Student: The target is a transposase from Bacillota.

Its sequence is: MLGVTQMDEKKVLKPIDEMLADPWQVDIQELFEAFVHEPDEIKQNLYNSLYTYILQKRQEDIINRPCFVI

The starting nanobody, numbered sequentially along its chain, is: QVQLVESGGGLVQAGGSLRLSCGASGTSFIFDSMGWYRQASGKQRELVASILGFTPTDYADSVKGRFTISRDNAKNTVYLQMNSLKPEDTAVYYCKAEGFYPDGALDYWGQGTQVTVSS

Backbone model:
């Protein structure tokens, strides 16, 4: 009965990874508003960390773009 | 129409403190990144401190432990708290702001504020 399947082990991570796969699909304004207005300090820090992650991934994407010559 | 305006510069004795501010006008957009750069006479402009969103990301080695970048979470105002100032910190200090978009980054620069540290 101690059946831990690959699917069960990834129940938390798969939705998170899918949400974060494309930093341009995340609604950054919604994250900003959630961070600014969150009254629970621990949760506010989590939102700020996610906000920072998305901004860092967007910055990384911009910096690493190929230069087209033609 | 977007303007960044630095303030808080001036003349201060070595060992003293200054707090620089940089405010934005002409937009309600919240910049994704902000930072402080400085340029001493005859030298290249160098990064002093940067903040991504509301999280500080970089400090120049020469200012670590003495300068602190921060940002007002409700506004596009960035601060630089400058403690234990040295004559070597004498420079024009510039505010920079960036917005990240799918087609690239847009940069904005302030006009600068003079900081002079006397021995």
């Amino acid at each position: 009965m101690l059946g831990v399947t690959q699917m069960d082990e990834k129940k938390v991570l798969k939705p998170i990874d899918e949400m974060l796969a494309d930093p341009w699909q995340v609604d950054i304004q919604e994250l900003f508003e959630a961070f600014v207005h969150e009254p629970d300090e621990i949760k506010q820090n989590l939102y700020n960390s996610l906000y920072t992650y998305i901004l860092q991934k967007r910055q990384e994407d911009i910096i690493n773009r190929p230069c087209f010559v033609i | 129409q977007v303007q960044l305006v630095e303030s808080g510069g001036g003349l201060v004795q070595a060992g003293g403190s200054l707090r620089l501010s940089c405010g934005a006008s002409g937009t309600s957009f919240i910049f994704d990144s902000m930072g402080w750069y400085r340029q001493a006479s005859g030298k290249q402009r160098e990064l002093v401190a940067s903040i991504l969103g509301f999280t500080p990301t970089d400090y120049a080695d020469s200012v670590k432990g003495r300068f602190t970048i921060s940002r007002d979470n409700a506004k596009n105002t960035v601060y630089l708290q400058m403690n234990s100032l040295k004559p070597e910190d004498t420079a024009v200090y510039y505010c920079k702001a960036e917005g990240f978009y799918p087609d690239g980054a847009l940069d904005y620069w302030g006009q600068g504020t003079q900081v002079t540290v006397s021995s």

All structures and binding effects discussed here are computed, with none measured in a laboratory.

What happens when the nanobody receives I30V and S33K?

Tutor: Predicted binding is essentially unchanged. In CDR1, the smaller Val30 rests against the target's Phe32 just as isoleucine does. Lys33 reaches further than serine and forms a new hydrogen bond to target Gln59, yet the pair brings no net gain. The starting sequence remains the working design.

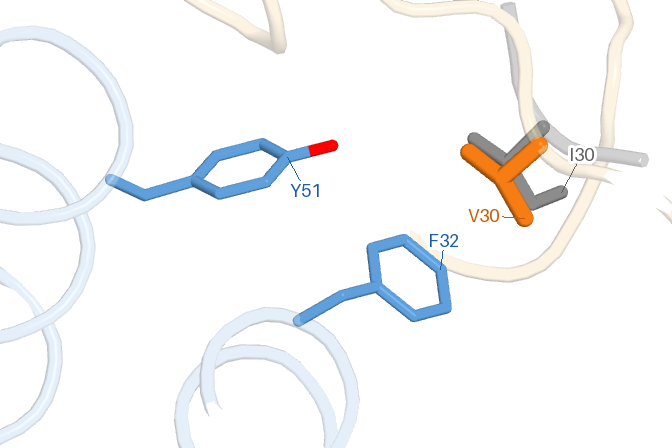
I30V beside target Phe32 and Tyr51, with the old side chain gray, the new one orange and target residues blue. Throughout, dashed lines are the polar contacts of just the one model drawn; the discussion ignores those that don't recur across predictions.

Student: What about F100L in CDR3?

Tutor: It reduces predicted binding. The binder's Phe100 lies against target Trp24, Arg58, Gln59 and Ile62, while leucine keeps only Gln59 and Ile62. Leucine is hydrophobic too, but probably too small to cover this patch. A new contact between binder Leu52 and target Gln59 does not make up the difference.

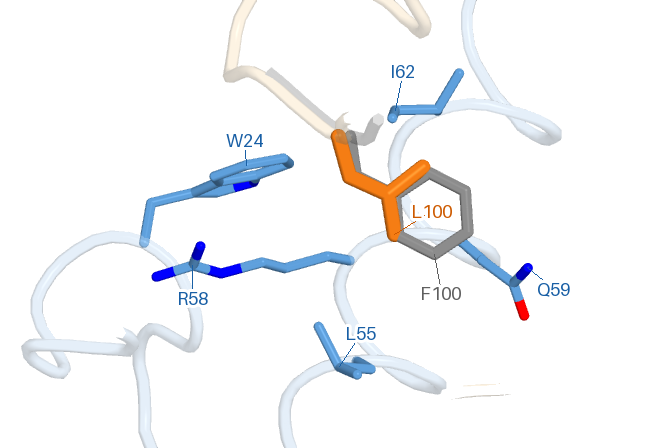
F100L among target Trp24, Leu55, Arg58, Gln59 and Ile62.

Student: And F100M?

Tutor: Predicted binding is reduced again. Methionine keeps the target's Arg58, Gln59 and Ile62 and adds Leu55, but misses Trp24. Both replacements lose that tryptophan, which suggests that a broad aromatic ring reaching it is valuable. Phe100 stays in the binder.

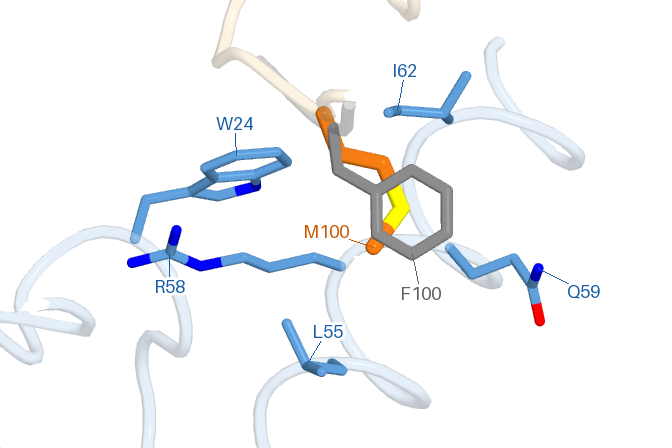
F100M with target Trp24, Leu55, Arg58, Gln59 and Ile62.

Student: How does the mutant with F29Y and F54M fare?

Tutor: Its predicted binding is improved, and it becomes the working design. In CDR1, Tyr29 settles against target Gln29, where phenylalanine has no stable contact, and the backbone of binder Ile30 gains a hydrogen bond to the same glutamine. In CDR2, Met54 keeps target Phe35 but gives up Phe32 and Tyr51. The new CDR1 contacts may explain the gain, though neither mutation is tested alone.

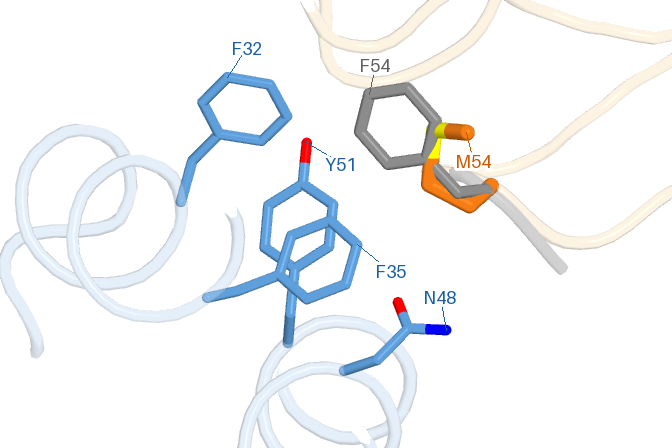
F54M near target Phe32, Phe35, Asn48 and Tyr51.

Student: What do F31R and F100H do together?

Tutor: They sharply reduce predicted binding, and the nanobody can no longer be placed reliably on the target. In the working design, Phe31 only grazes target Tyr51, whereas Phe100 covers the patch around target Trp24 and Ile62. A smaller, more polar histidine plausibly suits that patch poorly, but the new charge in CDR1 could also contribute.

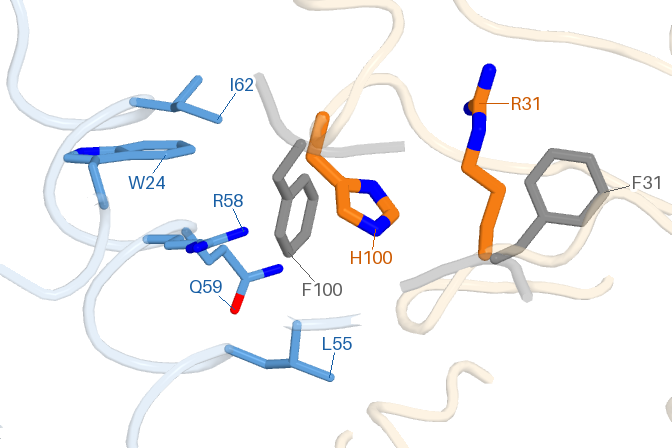
F100H and F31R laid onto the working design's pose, with target Trp24, Leu55, Arg58, Gln59 and Ile62.

Student: Suppose CDR1 takes I30F and D32E.

Tutor: Predicted binding is greatly reduced. Phe30 keeps isoleucine's contacts with target Gln29 and Phe32 and adds Tyr51. Glu32 still lies against target Leu55, as aspartate does, and its longer side chain forms a salt bridge with target Arg58. These added contacts do not explain the loss.

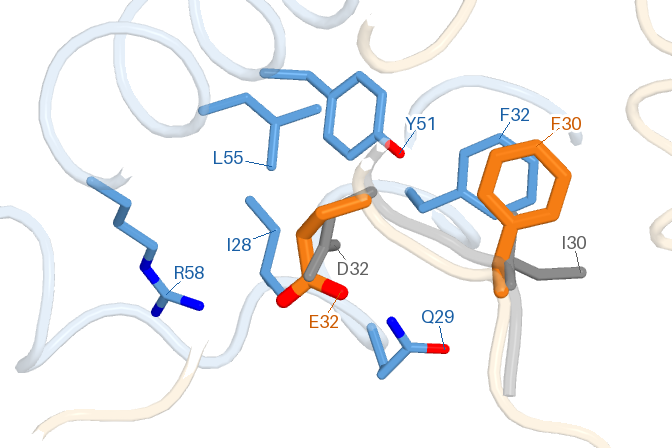
I30F and D32E near target Gln29, Phe32, Tyr51, Leu55 and Arg58.

Student: What comes of Y29Q, G53W, M54I and Y101E?

Tutor: Predicted binding is strongly reduced, with no dependable model of the complex. The mutations replace the side chains resting on target Gln29 and Phe35 and put a charge at the lightly engaged position 101 in CDR3. CDR2's Gly53 sits close to target Tyr51 and Leu55, so tryptophan may not fit there, but this mutant cannot separate the causes.

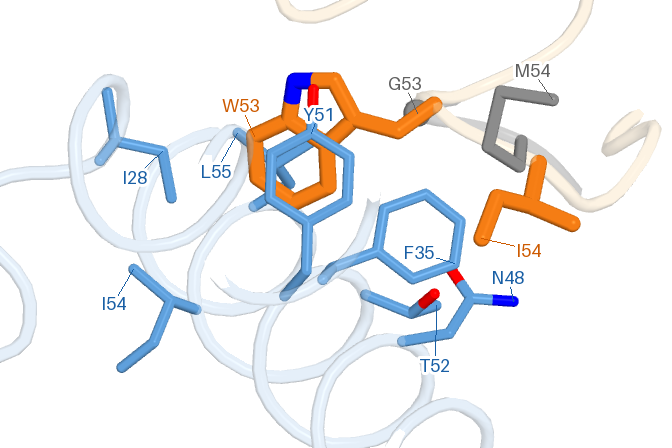
G53W and M54I laid onto the working design's pose, near target Phe35, Asn48, Tyr51, Thr52 and Leu55.

Student: And D103T on its own?

Tutor: That leaves predicted binding about the same. Aspartate and threonine at this CDR3 position both just brush target Arg65, so the negative charge appears to contribute little. The working design keeps Asp103.

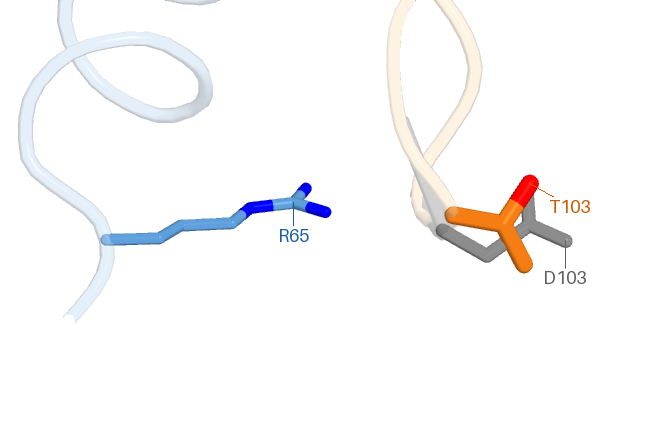
D103T beside target Arg65.

Student: What does G53F do?

Tutor: Predicted binding is severely reduced. Glycine lightly touches the target's Tyr51 and Leu55, and with phenylalanine no convincing bound arrangement emerges. Here a single mutation is responsible. Having no side chain probably lets CDR2 approach the target helix more closely than a ring would allow.

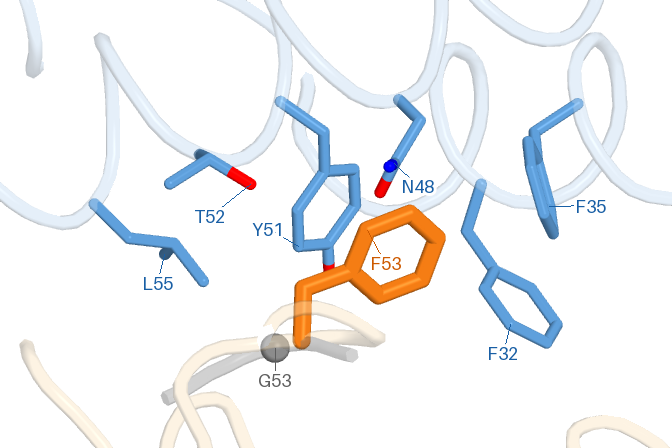
G53F among target Phe32, Phe35, Tyr51, Thr52 and Leu55.

Student: How about M54F, G99R, Y101R and D103S?

Tutor: Predicted binding is roughly unchanged, so none is carried forward. Phe54 regains target Phe32 and Tyr51 alongside Phe35. In CDR3, position 99 still has no lasting contact, while 101 and 103 stay at the fringe near target Arg65. That peripheral placement may be why such different side chains are tolerated.

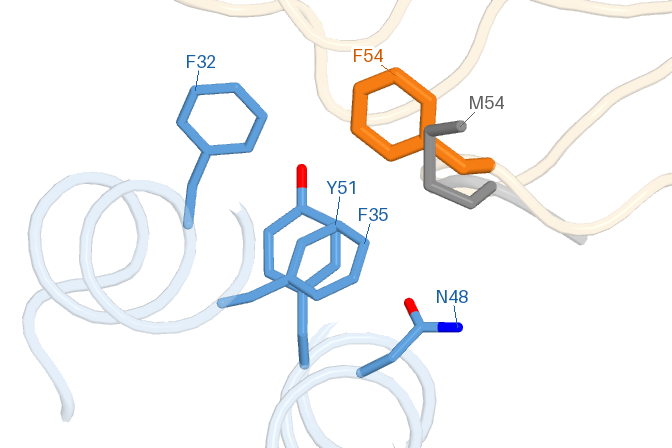
M54F near target Phe32, Phe35, Asn48 and Tyr51.

Student: What is the result for G53H?

Tutor: A large reduction in predicted binding, again without a trustworthy pose. Histidine is more polar than phenylalanine, yet fares similarly in place of the glycine beside target Tyr51 and Leu55. That points to limited space, or to a backbone shape that glycine adopts more easily.

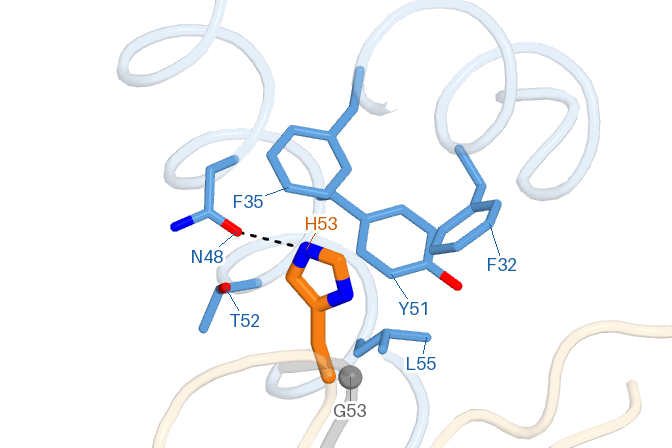
G53H among target Phe32, Phe35, Tyr51, Thr52 and Leu55.

Student: What if I30V and S33K are combined with T57K and G99N?

Tutor: Predicted binding is improved, and all four enter the working design. Val30 preserves the backbone hydrogen bond to target Gln29 and the contact with Phe32, while Lys33 adds a hydrogen bond to target Gln59. In CDR2, Lys57 just reaches target Thr52 and Gln56, which threonine does not, and position 99 still has no steady partner. The first two mutations are neutral in the starting design, so the gain may depend on the other two or on the changed background.

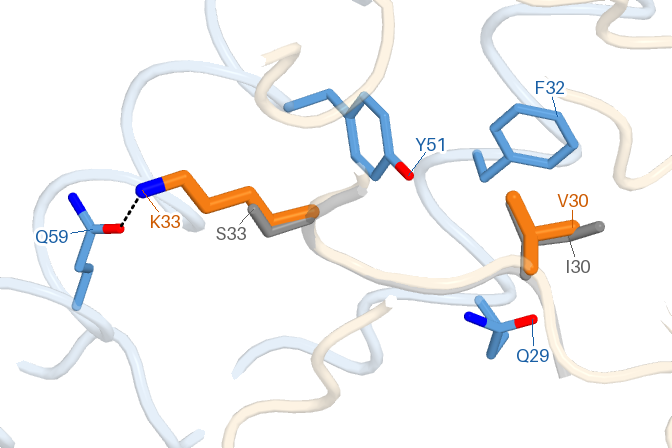
I30V and S33K with target Gln29, Phe32, Tyr51 and Gln59.

Student: How do V30L, M54L, P56S and K57R compare with that?

Tutor: They reduce predicted binding. Leu30 keeps valine's contacts, and Leu54 touches target Phe32 and Phe35, as Met54 now does. Ser56 skims target Thr52 and Gln56 while Arg57 loses touch with them. Elsewhere, binder Thr55 loses its hydrogen bond to target Thr52, and binder Phe100 loses a contact it has picked up with target Leu55. No single cause stands out.

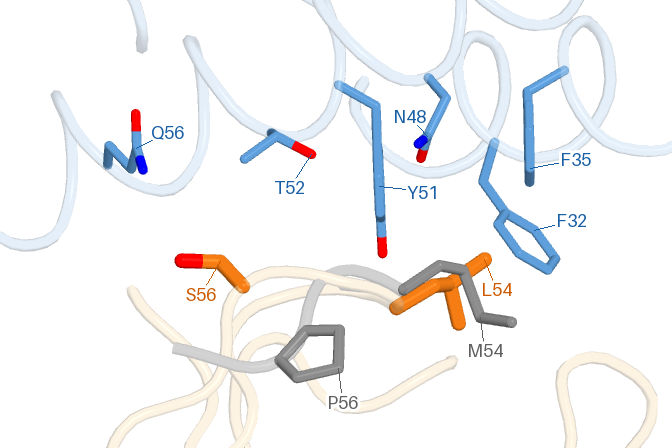
M54L and P56S near target Phe32, Phe35, Thr52 and Gln56.

Student: And P56L alone?

Tutor: This mutation improves predicted binding and joins the working design. Proline at this CDR2 position has no stable contact, whereas leucine nestles against target Thr52 and Gln56. It probably buries more of the helix surface, and removing proline may also let the loop adjust. Binder Thr55 switches its hydrogen bond from target Thr52 to Asn48. Binder Phe100 again lets go of target Leu55, so that contact seems dispensable.

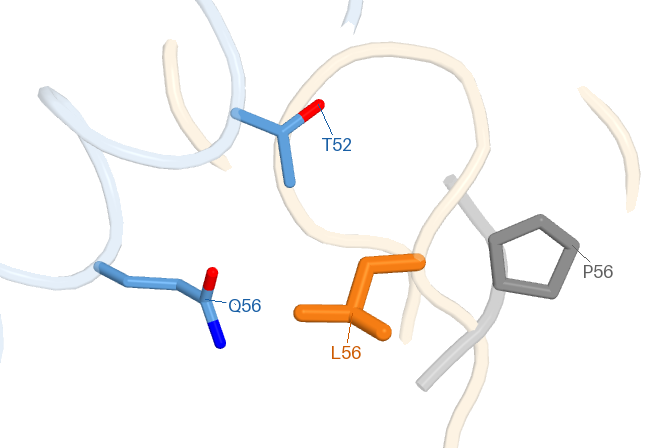
P56L beside target Thr52 and Gln56.

Student: What does F31I change?

Tutor: Predicted binding stays about level. Either side chain at this CDR1 position makes only glancing contact with target Tyr51, so the ring seems unnecessary. Binder Tyr29 gains a contact with target Ile28 without clear benefit, and the working design keeps Phe31.

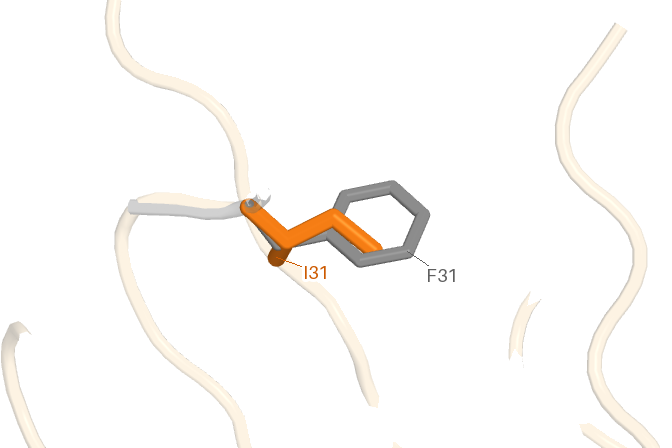
F31I, with no target residue near enough to be drawn.

Student: What about L52Y, Y101I, P102Y and A105T?

Tutor: Predicted binding is much reduced. In CDR2, Leu52 lies against target Leu55 and Gln56. Tyrosine abandons both and hydrogen bonds to target Gln59, while binder Lys33 loses its own bond to that residue, perhaps through competition. In CDR3, Tyr102 keeps proline's contact with target Trp24 and its backbone hydrogen bond to Arg65, and positions 101 and 105 remain marginal. L52Y is a plausible cause, though losing proline's rigidity could matter too.

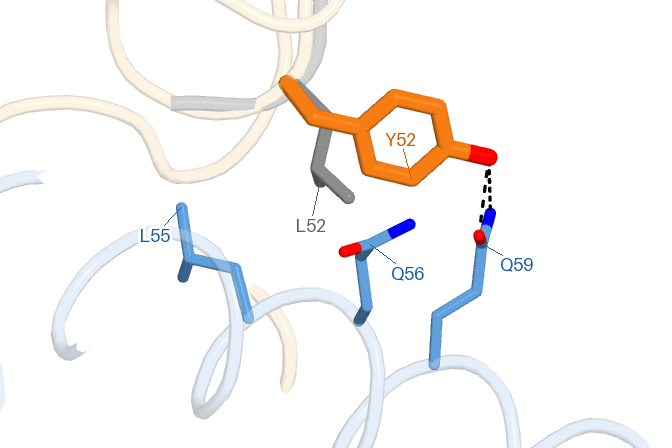
L52Y with target Leu55, Gln56 and Gln59.

Student: How does a mutant carrying V30M, T55L, F100S and D103W do?

Tutor: Its predicted binding is sharply reduced. Ser100 retains only target Trp24, losing Arg58, Gln59 and Ile62, which fits the earlier losses on replacing this phenylalanine. Leu55 in the binder touches target Asn48 but lacks threonine's hydroxyl for the hydrogen bond, and the bond from binder Lys33 to target Gln59 also disappears. Met30 and Trp103 contact the target much as their predecessors do.

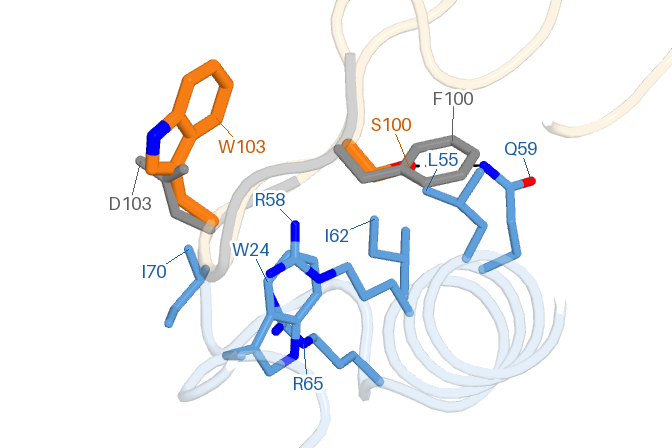
F100S and D103W near target Trp24, Arg58, Gln59, Ile62 and Arg65.

Student: And D32H, G53I, Y101F and P102W?

Tutor: Predicted binding is greatly reduced, and the complex is too uncertain to assign new contacts. The mutant replaces Asp32, which rests on target Leu55, and Pro102, which engages target Trp24 and Arg65, along with the peripheral Tyr101. It also puts bulk at binder position 53, which might suffice judging by the single mutants there.

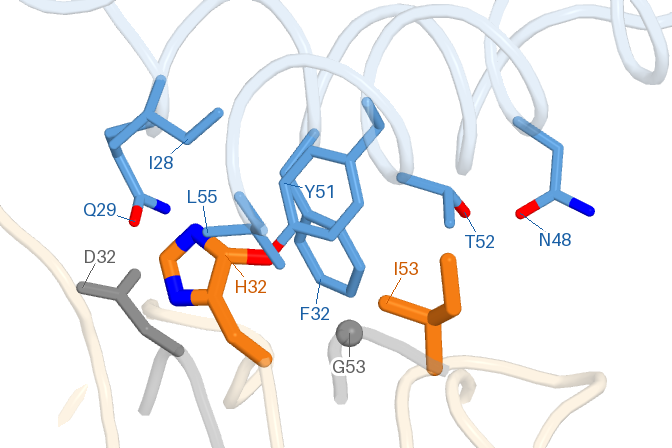
D32H and G53I near target Phe32, Tyr51, Thr52 and Leu55.

Student: Which design is best overall?

Tutor: The one carrying F29Y, I30V, S33K, F54M, P56L, T57K and G99N. Its predicted binding is greatly improved over the start, and its interface is modelled with confidence.

Its sequence is: QVQLVESGGGLVQAGGSLRLSCGASGTSYVFDKMGWYRQASGKQRELVASILGMTLKDYADSVKGRFTISRDNAKNTVYLQMNSLKPEDTAVYYCKAENFYPDGALDYWGQGTQVTVSS

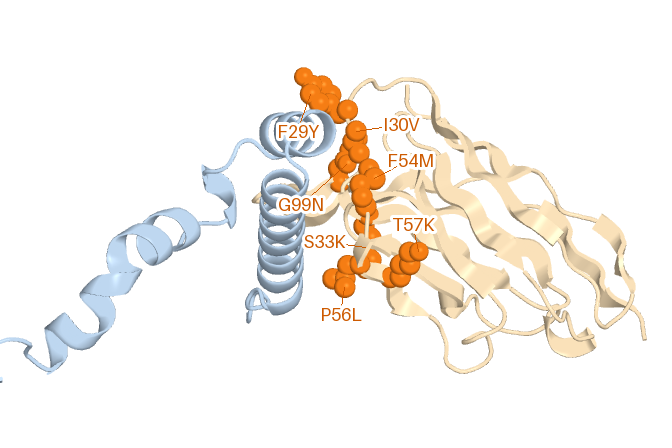
The whole final complex, with the target pale blue, the binder pale orange and side chains that differ from the start as orange spheres.

Student: So what does this target want from a binder?

Tutor: The predictions favor close packing along its helices, supported by a few hydrogen bonds. In CDR3, they favor an aromatic Phe100 spanning target Trp24, Arg58, Gln59 and Ile62, with Pro102 against target Trp24 and its backbone bonded to Arg65.

In CDR2, the preferred pattern is glycine at 53 among hydrophobic side chains: Leu52 on target Leu55 and Gln56, methionine or perhaps phenylalanine at 54 on target Phe32 and Phe35, and Leu56 on target Thr52 and Gln56. Leu56 is the only gain traced to a single mutation. The binder's Thr55 adds a hydrogen bond to target Asn48.

In CDR1, the best model has Tyr29 and a compact Val30 at target Gln29 and Phe32, Asp32 on target Leu55, and a long, polar Lys33 reaching target Gln59. Binder positions 31, 99, 101 and 103 tolerate at least some change.

The predictions argue most clearly against bulk at binder position 53 and against replacing Phe100. They also disfavor I30F with D32E, despite the extra contacts that pair makes.